Fitting a minibinder to the helical stretch of a Nocardia TetR regulator

A stretch of helix has no deep pocket to offer, so a binder must gather its contacts along the length. At this site on a TetR family transcriptional regulator from Nocardia, leucines, isoleucines and alanines are interspersed with arginine, glutamate and glutamine, and a proline-rich tail follows. The chemical problem was to cover the hydrocarbon while accommodating the polar groups beside it. All structures and outcomes described here were computed, and none was measured in an assay.

The target sequence: MAITDEQRLRTEQRIRTAIDRLLRGDIPPGGSCDTKTLATESGVSRAALYRTYAHLREEFEQRRDHIHDQGKRPDPRAAQIERLKTEVTKLKDLLTQANSTIEELTSLRSQALSRLAAQHEEILRLRATPPPNLTRLPAPRTKVIGPC

The starting minibinder: NEQEEIIPLPNQEYIQLLQDFFNELKEKGKKNPSPLVKEKEKKILKEFIEIAKITLEVLEKSPFTGEGEKKKEELIEALKKLIAEMEEKLKELD

A model of the two together, with the target as the first chain:
């Protein structure tokens, strides 16, 4: 009982959200402001919209018809085209920003390797060949023996 | 002068330089946290971790005595801390 009521309320909220989007002209690709698209966007069958959720379908149709009667109809293709144009512009900007940052990171990598180079090259050499002398220390400060 | 090179050992300046590059990597990645930038950041961070781990191996195998042993232990702890920080950052980028 309570689980079924909770599921129905959540489903009704999905339907209401889809109704609001469609009536604002936010139409998915290949759709229109109609009951078929409402079913798809809300995740219910068309049969459910005519039976269990008929009150929401009727509300959608009434609000849609009211908007149409006011003489300013949402053009679903125009709204979709404008949304896609905005997304393309946003993606181009993001790509430009990402490429710029990637160039900075590439420069950072090169600078790091260059500044670490003396020990970095020695580290790579030791990884390929075990160190031959583990007791090497800085050069001695004094001669041991020898008149020369 | 011209004689045989003493194999350079990692020192505090080297570890600090690696730390500075790690900090700069983090700051540049924050500027643009896109998936493309994150992937590049991850690749570079893996290289820094690899360098740090090889450096740690060199330090651990280097013979030191007396006062040098205390310095070696300090360098090892600093480097282990840096590696842990870098590995934690790498997990955040996943």
């Amino acid at each position: 009982m309570a689980i079924t009521d909770e599921q129905r309320l959540r489903t009704e909220q999905r339907i209401r959200t889809a109704i609001d989007r469609l009536l604002r002209g936010d139409i998915p690709p290949g759709g229109s402001c109609d009951t078929k698209t409402l079913a798809t966007e809300s995740g219910v069958s068309r049969a459910a919209l005519y039976r269990t959720y008929a009150h929401l379908r009727e509300e959608f149709e009434q609000r849609r018809d009211h908007i149409h009667d006011q003489g300013k109809r949402p053009d679903p293709r125009a709204a979709q085209i404008e949304r896609l144009k905005t997304e393309v512009t946003k993606l181009k900007d993001l790509l430009t920003q990402a490429n710029s940052t990637i160039e900075e990171l590439t420069s950072l990598r090169s600078q790091a390797l260059s500044r670490l180079a003396a020990q970095h090259e020695e580290i790579l050499r030791l990884r390929a060949t075990p160190p031959p002398n583990l007791t090497r220390l800085p050069a001695p400060r004094t001669k041991v023996i020898g008149p020369c | 002068n011209e004689q045989e090179e003493i194999i350079p050992l990692p020192n505090q300046e080297y570890i600090q330089l690696l730390q500075d590059f790690f900090n700069e990597l983090k700051e540049k990645g924050k500027k643009n946290p896109s998936p493309l930038v994150k992937e590049k950041e991850k690749k570079i961070l893996k290289e820094f971790i690899e360098i740090a781990k090889i450096t740690l191996e060199v330090l651990e195998k280097s013979p030191f005595t007396g006062e040098g042993e205390k310095k070696k232990e300090e360098l090892i702890e600093a480097l282990k801390k840096l590696i842990a920080e870098m590995e934690e950052k790498l997990k955040e980028l996943d």

The binder had 94 residues, so any higher residue number belongs to the target. It began with its first two helices against the site. The first carried Tyr14, Leu17, Phe21 and Leu25 toward the target's Leu108 to Ile123, and the second laid Val37, Ile44, Phe48 and Ile51 along the stretch from Ala98 to His120. Each variant was made from the best design so far, the template, and compared with it.

The first variant changed lysine 28 to histidine. In the binder's first helix, the lysine had lain against the target's Glu104, Leu105 and Leu108 and formed a salt bridge with the glutamate. Predicted binding was essentially unchanged, and the template stayed. The histidine hydrogen-bonded to Glu104 and kept Leu105 but no longer reached Leu108. Other contacts came and went elsewhere, but the salt bridge at this position appeared dispensable.

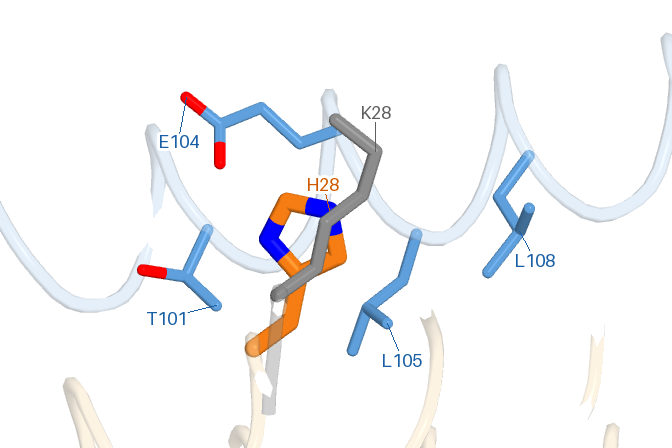
Lysine 28 to histidine near Thr101, Glu104, Leu105 and Leu108, with the old side chain gray, the new one orange and target residues blue. Only one of the repeated predictions is pictured each time, with dashes for its possible hydrogen bonds; the description keeps to bonds found in a majority of the models.

The second variant combined glutamate 24 to glutamine, lysine 28 to isoleucine and proline 33 to glycine. Glu24 had rested on the target's Leu108, next to the contacts of Lys28, while Pro33, in the loop between the helices, had no lasting target contact. The result was a predicted gain, and this variant became the template. Gln24 stayed on Leu108, Ile28 covered Glu104, Leu105 and Leu108, and Gly33 remained out of contact. The binder's Leu18 now met Leu116, although Asn32 lost its hydrogen bond to the backbone of Gln97 and Glu50 its salt bridge with Arg127. A branched hydrocarbon plausibly suited the two leucines, and glutamine removed a charge beside them, but no single mutation could be credited.

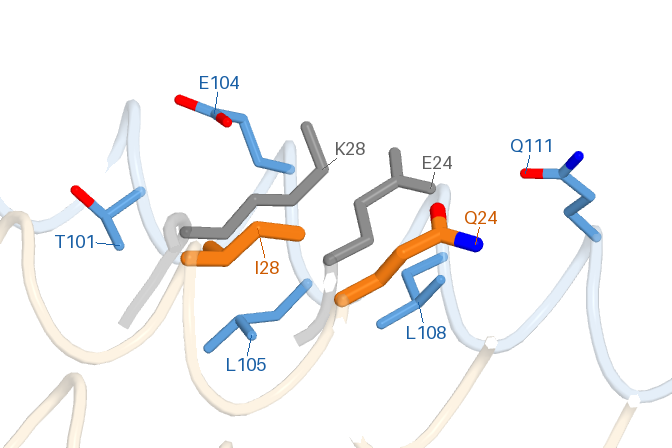
Lysine 28 to isoleucine and glutamate 24 to glutamine, with the target's Thr101, Glu104, Leu105, Leu108 and Gln111.

Next came isoleucine 7 to tyrosine, in the binder's N-terminal loop, where the isoleucine had touched Pro138 of the target's tail. The mutation was predicted to be tolerated, without advantage, and was not kept. The tyrosine found no stable partner, which suggested that the proline contact had contributed little.

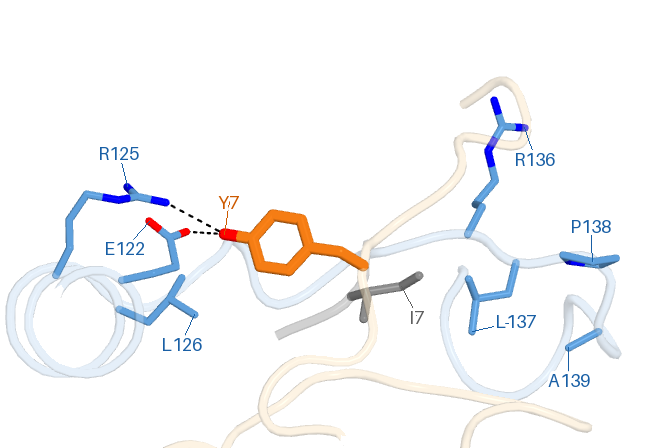
Isoleucine 7 to tyrosine, with the target's Glu122, Arg125, Leu126 and Arg136 to Ala139.

Another variant changed glutamate 4 to arginine, leucine 36 to tyrosine and phenylalanine 48 to glutamine. Glu4, in the N-terminal loop, had been paired with the target's Arg136. In the second helix, Leu36 had grazed Leu95 and Ile102, and Phe48 had sat against Ala112. This was a far poorer predicted binder and was discarded. Tyr36 lay on Ala98 and Ile102, but neither Arg4 nor Gln48 held a target contact, and the binder's Lys40 and Thr55 lost Thr106 and Ile123, respectively. A small alanine leaves room for a broad nonpolar ring, which glutamine would replace poorly. That was one plausible cause, but the charge reversal and the bulkier tyrosine could also have contributed.

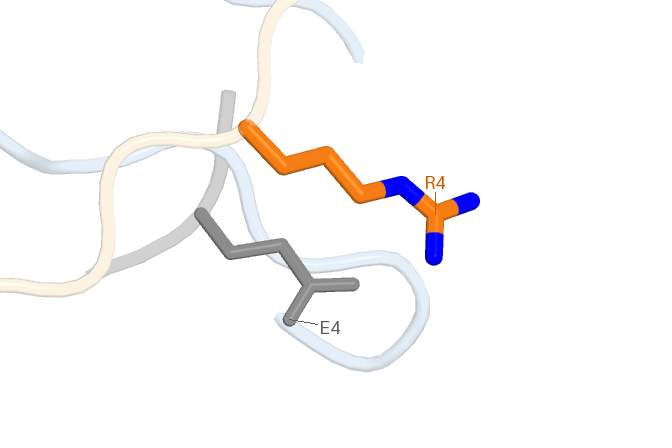
Glutamate 4 to arginine, with the old binder laid onto the new pose and no target residue near enough to draw.

Isoleucine 54, farther along the second helix, was then changed to histidine. It had been in contact with the target's Leu124 and Arg127. Predicted binding was neither stronger nor weaker, so the template stood. The binder shifted, the histidine met Pro140 in the tail, and contacts with Leu116, His120 and Ile123 were lost at other positions. The contacts did not explain why those losses cost so little.

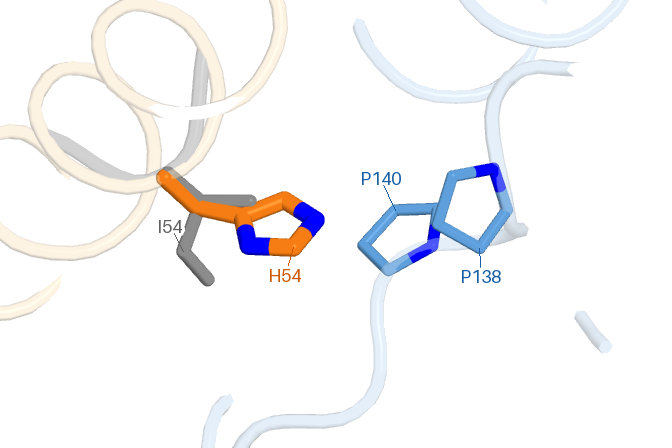
Isoleucine 54 to histidine near the target's Pro138 and Pro140, with the old binder superimposed on the new pose.

Leucine 9 to phenylalanine altered a loop residue just ahead of the first helix, which had leaned on the target's Glu122. The mutation was computed to be neutral and was left behind. The ring spread over Gln119, Glu122, Ile123 and Leu126, so a wider footprint did not in itself strengthen predicted binding, perhaps because a loop holds its side chains loosely.

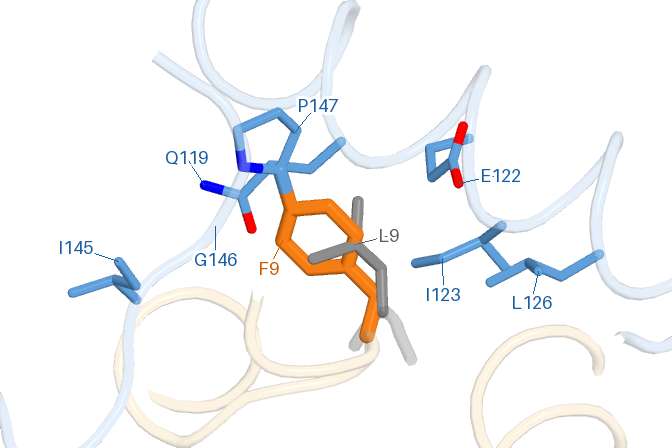
Leucine 9 to phenylalanine, with the target's Gln119, Glu122, Ile123, Leu126 and Ile145 to Pro147.

In the loop after the second helix, proline 63 was changed to isoleucine. The proline had touched the target's Asn133. There was no predicted gain or loss, and the template was retained. The isoleucine made no persistent contact, the binder moved, and its Leu18 came away from Leu116. Neither the proline's rigidity nor its tail contact seemed essential.

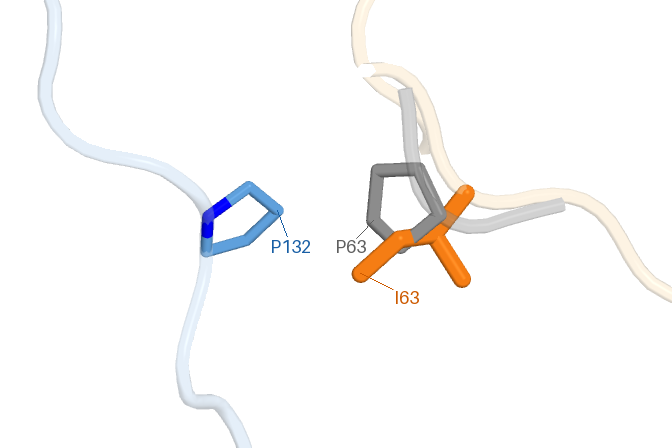
Proline 63 to isoleucine near the target's Pro132, with the old binder laid onto the new pose.

The following variant changed tyrosine 14 to phenylalanine, phenylalanine 21 to methionine and phenylalanine 64 to leucine. In the first helix, Tyr14 had lain against the target's Leu116, Gln119 and Ile123 and hydrogen-bonded to His120, while Phe21 had spanned Leu108, Gln111, Ala112, Arg115 and Leu116. Phe64, in a loop, had only brushed Thr135. Predicted binding was weaker, and the mutations were dropped. Phe14 preserved the packing but had no hydroxyl for His120, Met21 retained only Ala112, and Leu64 settled on Thr135. The binder's Leu18 also lost Leu116. The narrow, flexible methionine probably could not cover what the ring had covered, though its effect could not be separated from those of the other mutations.

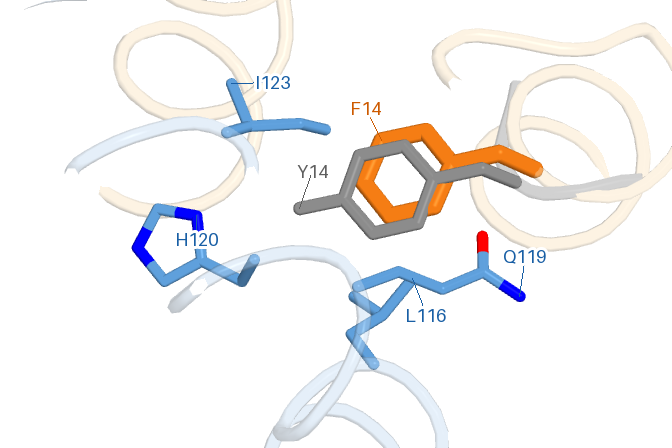
Tyrosine 14 to phenylalanine, with the target's Leu116, Gln119, His120 and Ile123.

Isoleucine 7 to alanine, leucine 9 to phenylalanine and leucine 36 to arginine were then tried together. The old residues had touched the target's Pro138, its Glu122 and, lightly, its Leu95 and Ile102, respectively. The combination was predicted to be tolerated but no better, and was not adopted. In a shifted pose, Ala7 had no partner, Phe9 met Leu137, and Arg36 lay on Ile102 while hydrogen-bonding to Asn99. That Phe9 found a different partner this time supported the idea of a loosely placed loop.

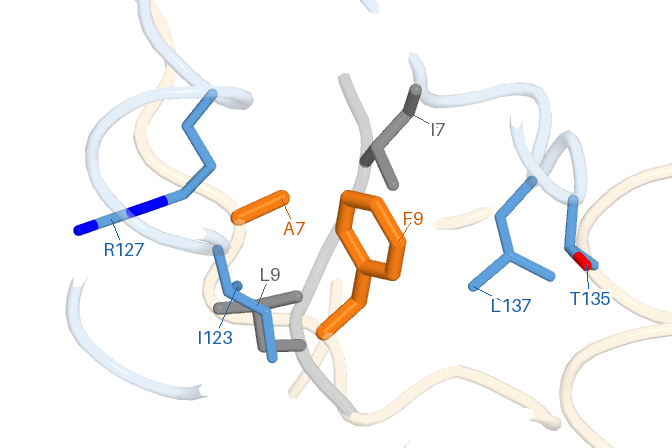
Leucine 9 to phenylalanine and isoleucine 7 to alanine, with the target's Ile123, Arg127, Thr135 and Leu137 and the old binder laid onto the new pose.

Serine 34 to threonine added a methyl group in the loop between the helices, where the serine had just reached the target's Ala98. Predicted binding held level, as did the template. The threonine touched Ala98 just as faintly, so the methyl presumably buried little.

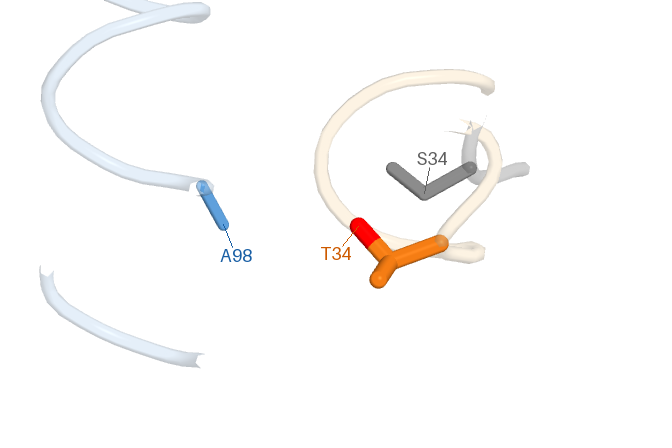
Serine 34 to threonine beside the target's Ala98.

Leucine 36, with its glancing contacts to the target's Leu95 and Ile102, was next changed to methionine. The variant was an equivalent predicted binder and was set aside. The longer side chain rested more fully on both residues, but extra packing at this edge of the interface apparently mattered little.

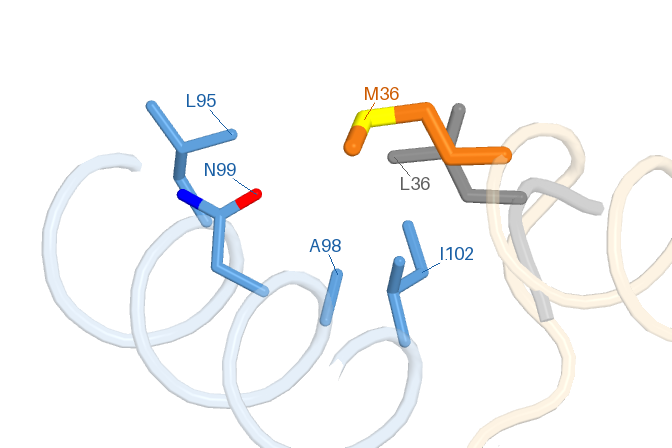
Leucine 36 to methionine, with the target's Leu95, Ala98, Asn99 and Ile102.

Glutamate 4 to aspartate shortened the side chain that had formed a salt bridge with the target's Arg136. This was computed to be neither favorable nor unfavorable, and the glutamate stayed. The aspartate held no target contact. Losing that bridge alone was therefore unlikely to explain the large predicted loss in the variant carrying Arg4, Tyr36 and Gln48.

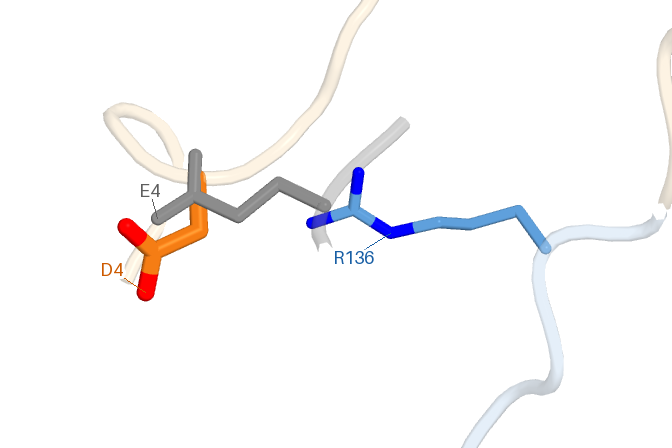
Glutamate 4 to aspartate near the target's Arg136, with the old binder superimposed on the new pose.

Near the start of the first helix, asparagine 11 was changed to glutamate. The asparagine had made only slight contact with the target's Gln119. The mutation was predicted to be advantageous, and the variant became the template. Glu11 lay against Ile123 and formed a salt bridge with Arg127. As the pose shifted, the binder's Pro10 met Leu126, and both its backbone and Glu13 hydrogen-bonded to Gln119, while Leu17, Ile51 and Ile54 gave up Leu116, His120 and Leu124, respectively. The longer, charged side chain probably anchored this end of the helix, although the accompanying rearrangement may have supplied part of the predicted gain.

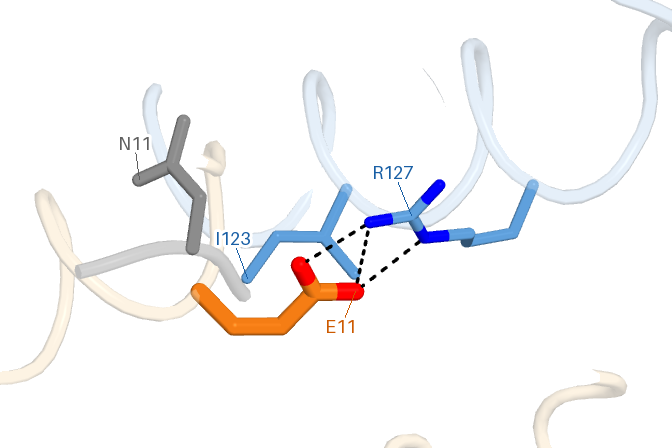
Asparagine 11 to glutamate, with the target's Ile123 and Arg127 and the old binder laid onto the new pose.

Isoleucine 7, which had no regular target contact in the new template, was then changed to valine. Predicted binding did not move appreciably, and the isoleucine was kept. The valine was equally unengaged, so trimming a carbon probably removed nothing from the interface.

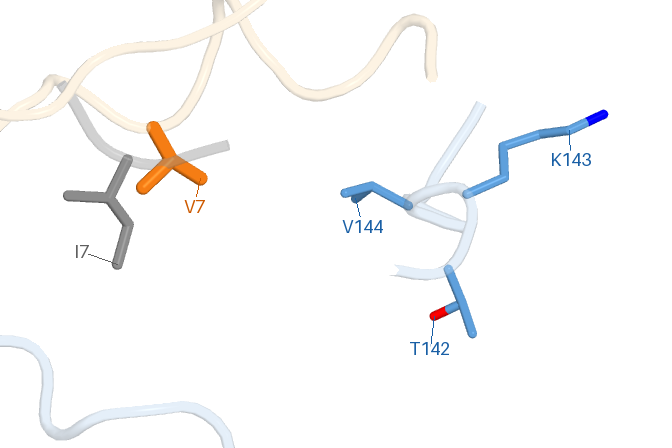
Isoleucine 7 to valine, with the target's Thr142, Lys143 and Val144.

The same free isoleucine 7 was also changed to leucine. This was computed to be neutral and was not carried forward. Leucine found no lasting partner either, and with tyrosine, alanine and valine all tolerated, the position appeared indifferent to size and branching.

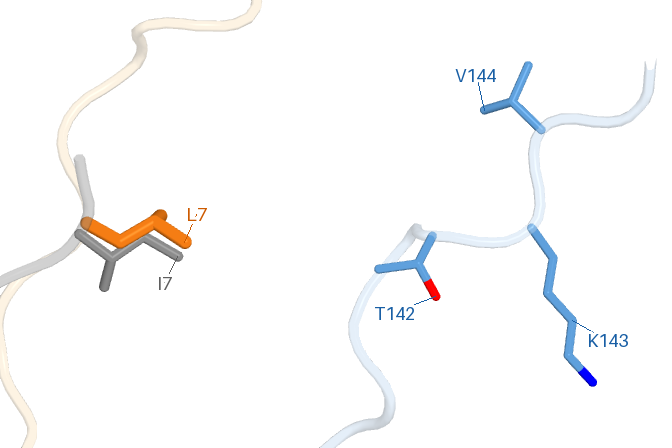
Isoleucine 7 to leucine, with the target's Thr142, Lys143 and Val144.

Leucine 17 to phenylalanine enlarged a first-helix residue that had rested on the target's Gln119. The variant was a comparable predicted binder, leaving the template in place. The ring added contact with Arg115, but the backbone hydrogen bond from the binder's Pro10 to Gln119 disappeared, and the two effects may have cancelled.

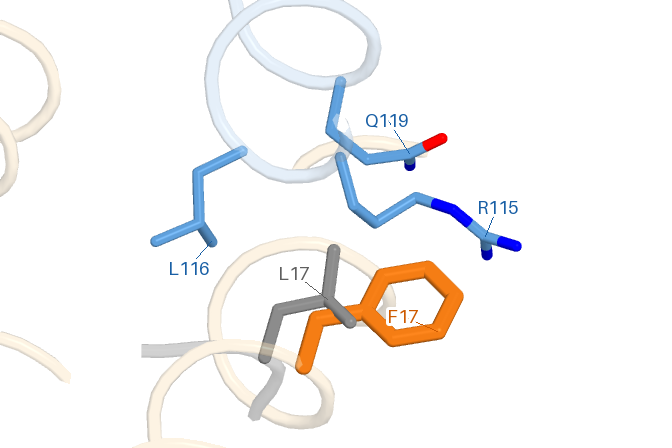
Leucine 17 to phenylalanine, with the target's Arg115, Leu116 and Gln119.

The best design overall thus carried asparagine 11 to glutamate, glutamate 24 to glutamine, lysine 28 to isoleucine and proline 33 to glycine. It was a far better predicted binder than the starting design, and its interface was modelled with confidence.

Its sequence: NEQEEIIPLPEQEYIQLLQDFFNQLKEIGKKNGSPLVKEKEKKILKEFIEIAKITLEVLEKSPFTGEGEKKKEELIEALKKLIAEMEEKLKELD

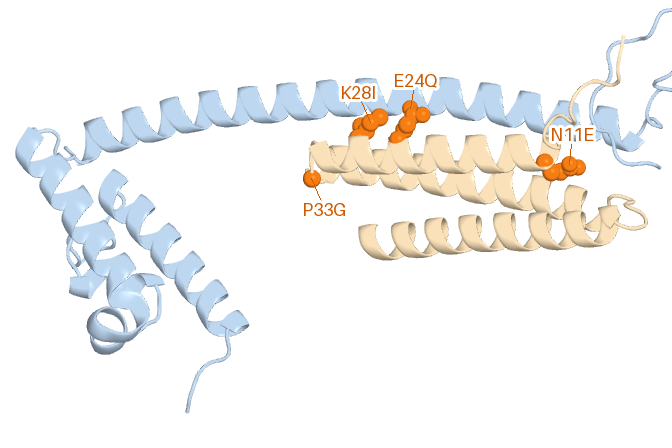
The final complex, with the target pale blue, the binder pale orange and the side chains that differ from the start shown as orange spheres.

For this target, the predictions favored a nonpolar core with charged partners along its margins. In the binder's first helix, that meant aromatic rings at positions 14 and 21 and leucines at 18 and 25, covering the target from Leu108 to Ile123. In the second, it meant Val37 against Ala98 and Thr101, Ile44 against Leu105, Phe48 against Ala112 and Ile51 against Leu116. Isoleucine at 28 and neutral glutamine at 24 were favored as a set with Gly33. The clearest single preference was glutamate at 11, facing the target's Arg127, while the binder's Lys31 and Glu47 paired with Glu104 and Arg109 but were never varied.

The predictions argued against disturbing the aromatic residues at 14, 21 and 48, with the caution that each was replaced only alongside other mutations. They gave little reason to add bulk at the edges or to pursue the target's tail, where contacts came and went with little change in predicted binding.